# Designing a nanobody against RaiA

The target is the ribosome-associated translation inhibitor RaiA from the Patescibacteria group, or possibly one domain of it.

Target sequence: MNINIKGTGIELIPEIYNYLSKKLSALGKFVTDDDTGACANVEIGKTTNKQKNGEIFFTEINFTVRGIDSRVKAYGDSLMSSMDKAKDLALEKLRTEKDKLTSH

Starting nanobody, numbered sequentially along the chain: QVQLVETGGGLVQAGGSLRLSCAASGRTSGIEVYAWFRQAPGTEREFVALIFDNGITSYADSVKGRFVISRDNDKNMAYLQMNSLKSEDTAIYYCGAVLKGNKRPLNSVLAYAYWGQGTQVTVSS

All structures and binding effects described here are model predictions, not experimental findings.

## CDR2 and the target's Y17

The first design changes L to Y at position 50. In the starting binder, this CDR2 leucine rests against Y17, a helix residue of the target. The mutation likely disfavors complex formation strongly. The model cannot place the variant on the target with confidence, so there are no new contacts to read. Tyrosine is longer and more rigid than leucine, and may not fit the space beside the target's ring.

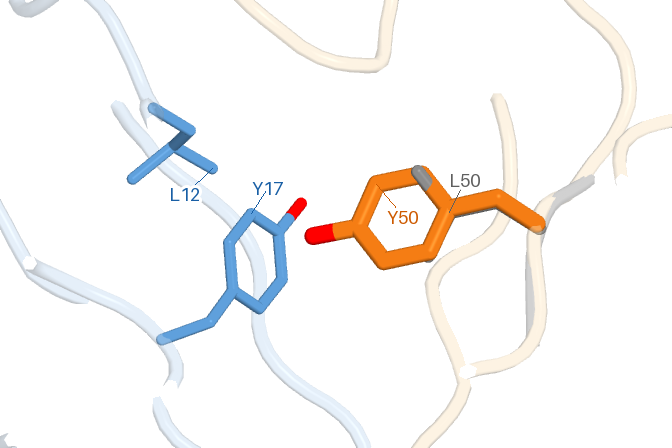
L to Y at position 50, laid onto the parent's pose near target L12 and Y17, with the old side chain gray, the new one orange and target residues blue. Dashes in these pictures mark polar contacts in a single prediction; the text follows the consensus of the predictions, so the two can differ.

Next comes S to K at position 58. This CDR2 serine hydrogen-bonds to the backbone of target I5 and lies against target Y17. Applied to this binder, the mutation is predicted to yield a much looser binder of the target. No reliable pose emerges. Lysine probably cannot reproduce the short hydroxyl's bond, and it brings length and charge between the target's strand and helix.

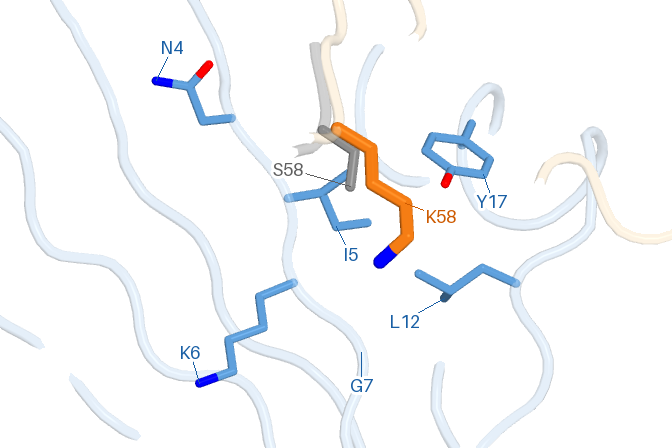
S to K at position 58, with target N4, I5, K6, G7, L12 and Y17.

Another design replaces the same serine, with its contacts to target I5 and Y17, by changing S to D at position 58. This variant's modelled grip on the target is far looser than before, and its placement is again uncertain. Since opposite charges both fare badly, the site seems to need a small, neutral side chain.

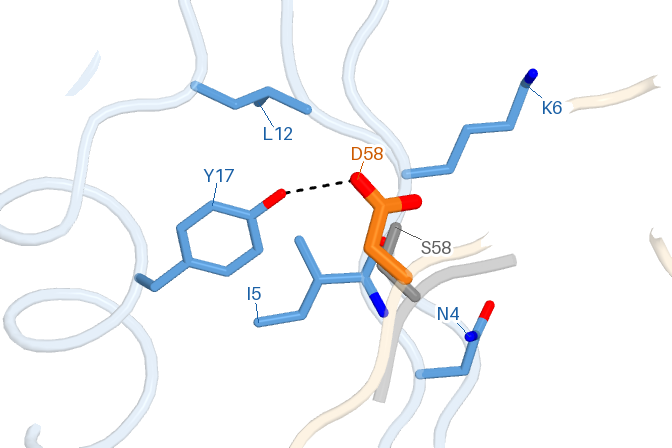
S to D at position 58, with target N4, I5, K6, L12 and Y17.

## The target's loop and the start of its helix

In CDR3, a design changes P to L at position 105. The proline sits against E11 and I13 in a target loop. The substitution greatly reduces predicted affinity, and the model finds no convincing arrangement of the complex. Proline restricts the backbone, so it may hold CDR3 in the shape that lets neighboring L106 pair with target L12.

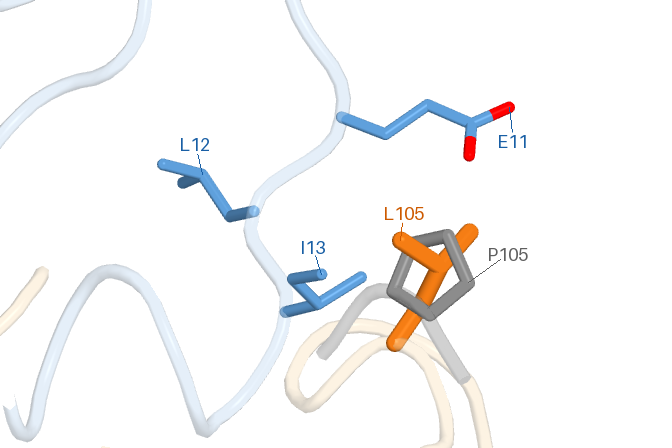
P to L at position 105, with target E11, L12 and I13.

Back in CDR2, consider L to I at position 50, where the leucine contacts target Y17. If this mutation is made, the binder is expected to bind the target worse. Isoleucine still touches Y17, and binder F52 gains a contact with target P14, so the contacts do not explain the decline. Branching closer to the backbone may make for a poorer fit.

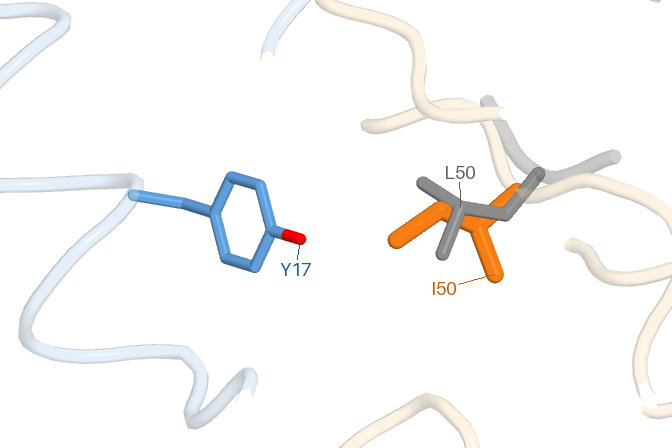
L to I at position 50, with target Y17.

The following design changes S to R at position 108, a CDR3 residue with no consistent target contact. The mutation likely favors complex formation. Arginine lies against target E11 and forms a salt bridge with it, plausibly because its long, positive side chain reaches an acid that serine cannot. This design becomes the parent sequence.

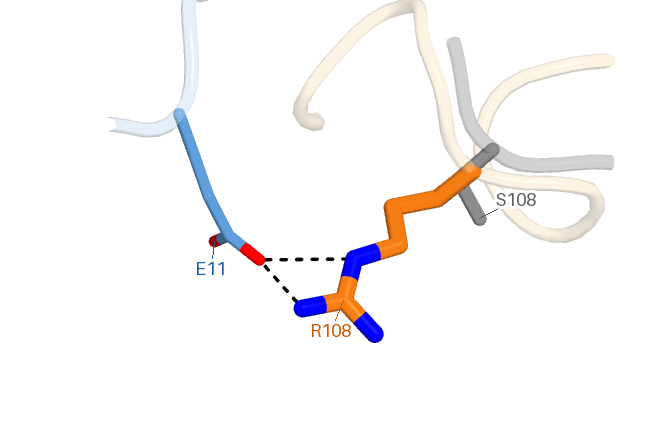
S to R at position 108, with target E11.

Next door, a design changes N to Q at position 107, where the asparagine also makes no lasting contact with the target. This mutation is predicted to yield a tighter binder. Glutamine hydrogen-bonds to target Y17, and its extra methylene may supply the necessary reach. The parent sequence now carries Q107 and R108.

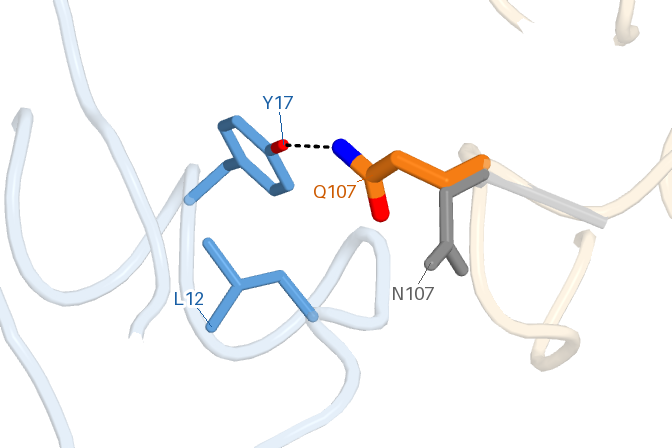
N to Q at position 107, with target L12 and Y17.

## Along the target's helix

Now take N to D at position 54. This CDR2 asparagine hydrogen-bonds to target S21. The variant's computed grip is much looser than the parent's, and it has no dependable pose. Aspartate is nearly the same shape as asparagine, which points toward its negative charge as the difficulty.

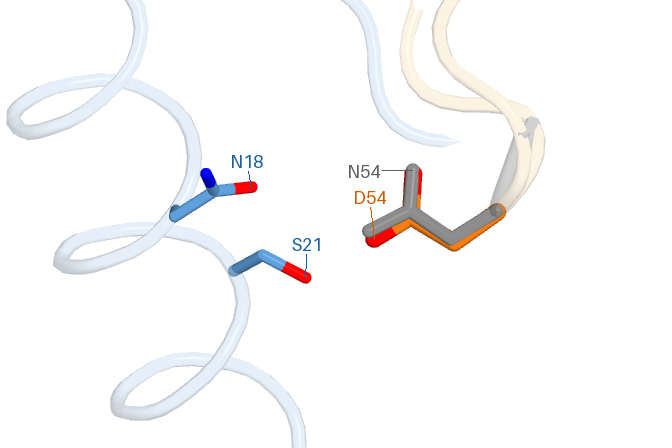
N to D at position 54, laid onto the parent's pose near target N18 and S21.

A further design changes N to S at position 54, replacing the same partner of target S21. The substitution is roughly neutral with respect to predicted affinity, and is not kept. Serine only grazes S21. The hydrogen bond therefore appears dispensable, and losing it is unlikely to account for the aspartate result.

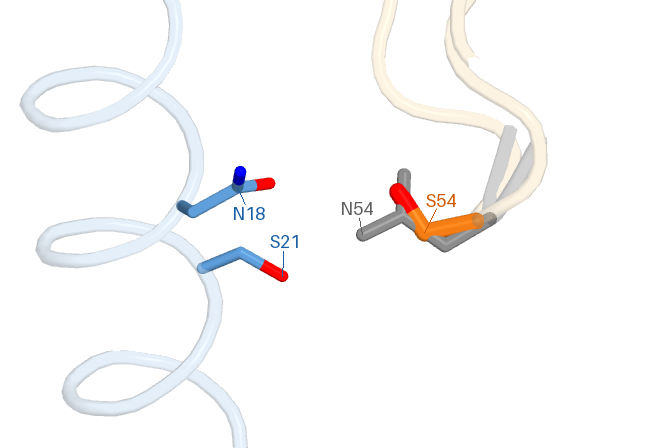
N to S at position 54, with target N18 and S21.

In CDR3, the next mutation is L to K at position 106. The leucine forms a backbone-to-backbone hydrogen bond with target L12, while its side chain covers target P14 and Y17. With this mutation, the binder is expected to bind far worse. The model gives no trustworthy complex. Lysine could make the same backbone bond, so the probable cost is placing a charge against those rings.

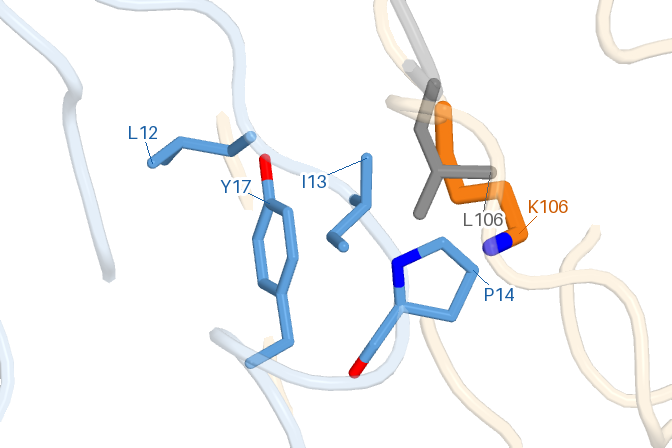
L to K at position 106, laid onto the parent's pose near target L12, I13, P14 and Y17.

## Around the target's E11, I13 and Y17

One design reverses an earlier mutation, changing R to S at position 108. The parent's arginine forms the salt bridge with target E11. The reversal likely leaves complex formation about unaffected. Serine has no stable target contact, and binder Q107 also loses its hydrogen bond to target Y17. The contacts do not explain why this costs so little, but the salt bridge seems optional once Q107 is present. The parent sequence retains R108.

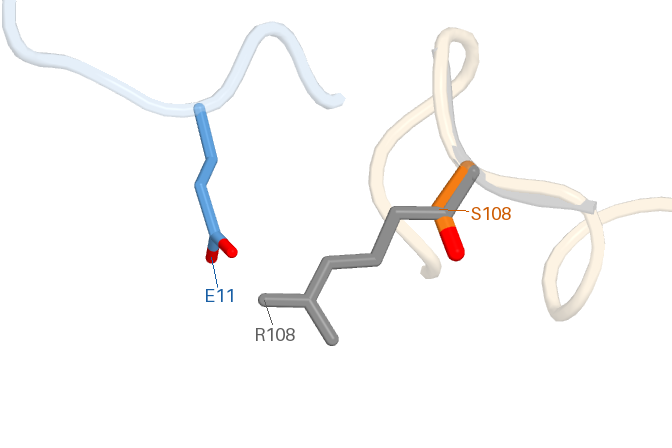
R to S at position 108, with target E11.

The mutation L to Y at position 50 now returns in the current parent sequence, where the leucine still meets target Y17. It yields a much looser binder in the model. This time there is a pose: tyrosine touches Y17 and hydrogen-bonds to it, but binder S58 loses its packing against that residue and binder Q107 loses its bond to it. The larger ring probably disturbs its neighbors, showing how a new hydrogen bond can accompany a poorer interface.

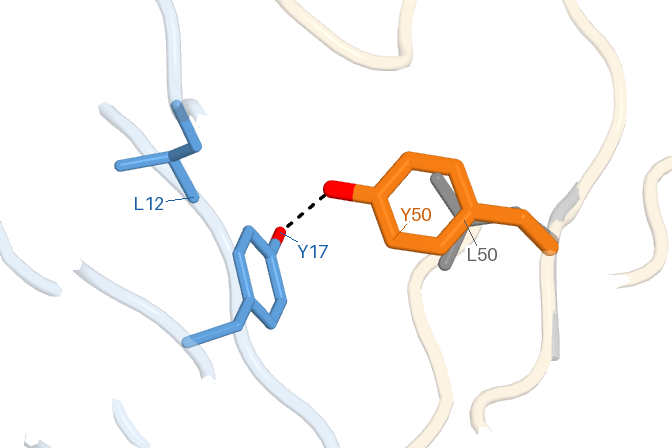
L to Y at position 50, with target L12 and Y17.

Another design changes N to K at position 54, the residue bonded to target S21. The variant's predicted grip is about as tight as before. Lysine merely brushes target N18 and S21, and binder Q107's bond to target Y17 disappears. The site apparently tolerates positive charge, perhaps because lysine can point toward solvent. The parent sequence is unchanged.

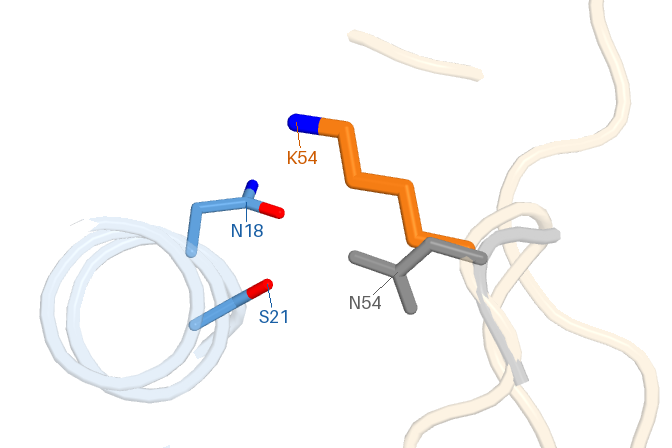
N to K at position 54, with target N18 and S21.

Then comes R to K at position 104, a CDR3 residue in only glancing contact with target L12, I13 and P14. The substitution is essentially neutral for computed affinity, and is not carried forward. Lysine skims the same residues, as might be expected when a peripheral side chain keeps its charge.

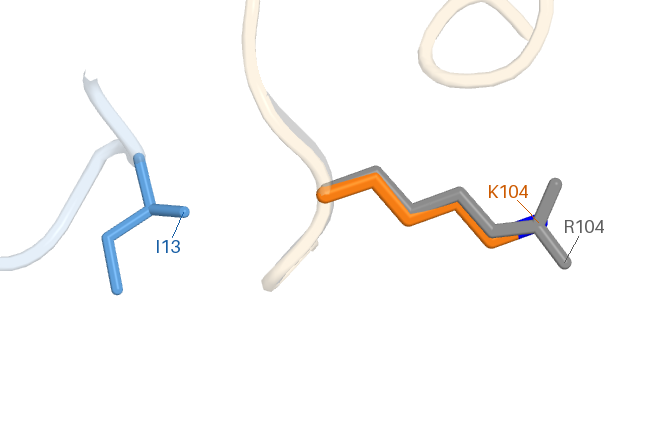
R to K at position 104, with target I13.

## CDR2 across the helix and strand

The next design changes N to H at position 54, again replacing the asparagine that bonds to target S21. If this mutation is made, the binder is predicted to bind better. Histidine packs against target Y17 and S21 and hydrogen-bonds to target N18. Binder I56 trades contact with target I5 for target L20, and binder Q107 loses its bond to Y17. A flat, polar ring probably covers this helix surface better than the other side chains tried. H54 joins the parent sequence.

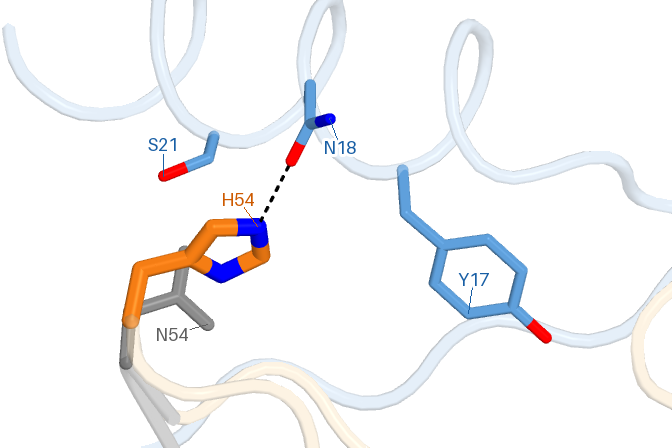
N to H at position 54, with target Y17, N18 and S21.

Consider T to K at position 57. This CDR2 threonine pairs its backbone with target I3 and I5, and also hydrogen-bonds to the I3 backbone and to target N4. The mutation likely has little effect on complex formation, and is not kept. Lysine preserves the backbone pairing and replaces the other bonds with one to target N2. The main chain appears to do the essential work here.

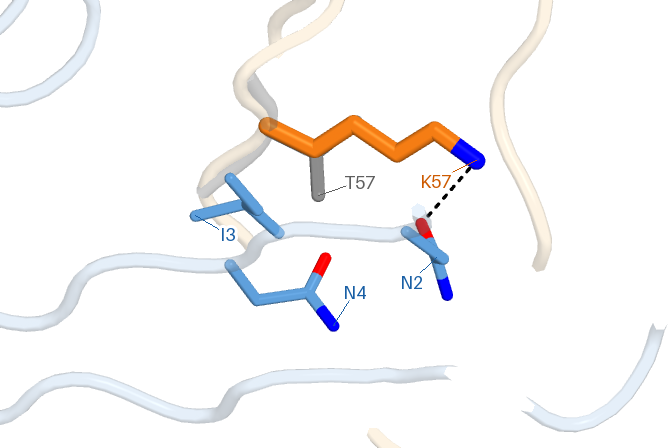
T to K at position 57, with target N2, I3 and N4.

Nearby, a design changes Y to T at position 59, where the CDR2 tyrosine leans on target N4. The mutation yields a binder predicted to be roughly equivalent to the parent. Threonine hydrogen-bonds to N4, and binder I56 regains contact with target I5. These gains may offset the lost ring packing. The parent sequence keeps Y59.

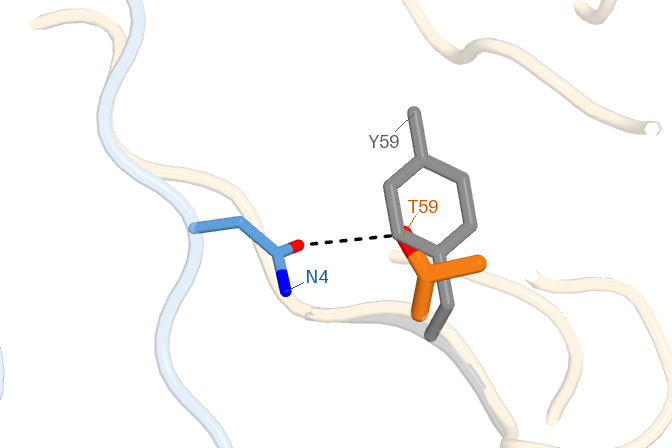
Y to T at position 59, with target N4.

## The whole interface

The best design carries N to H at position 54, N to Q at position 107 and S to R at position 108. It is predicted to bind far better than the starting nanobody, with a confidently modelled interface.

Its sequence is: QVQLVETGGGLVQAGGSLRLSCAASGRTSGIEVYAWFRQAPGTEREFVALIFDHGITSYADSVKGRFVISRDNDKNMAYLQMNSLKSEDTAIYYCGAVLKGNKRPLQRVLAYAYWGQGTQVTVSS

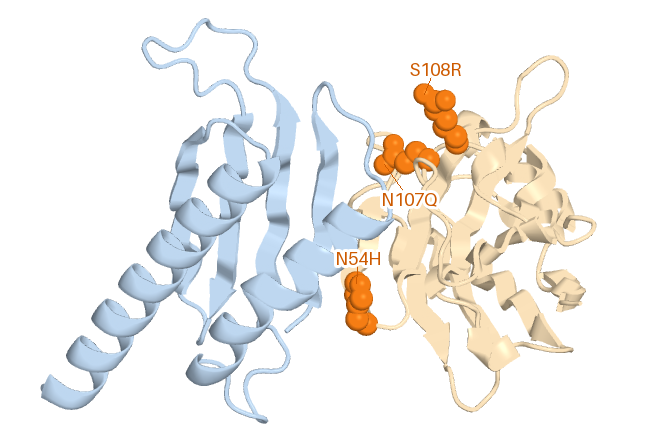
The final complex, with the target pale blue, the binder pale orange and side chains that differ from the start as orange spheres.

The predictions favor a binder that surrounds target Y17 while pairing its backbone with the target's strand and loop. Binder L50, F52, H54, I56, S58 and L106 all meet that tyrosine. The preferred side chains are leucine at 50 and 106, a small neutral serine at 58, and a polar histidine ring at 54. Binder position 57 pairs with target I3 and I5, and position 106 with target L12, supported by proline at 105.

Around this core, binder E32 bonds to target N18 and binder D61 forms a salt bridge with target K6, though neither is tested by mutation. Glutamine at 107 and arginine at 108 are each favored when introduced, but the glutamine's hydrogen bond does not persist and the arginine later appears replaceable. Binder positions 57, 59 and 104 accept the alternatives tried. The predictions argue against tyrosine or isoleucine at 50, aspartate at 54, either charge at 58, leucine in place of proline at 105, and lysine at 106.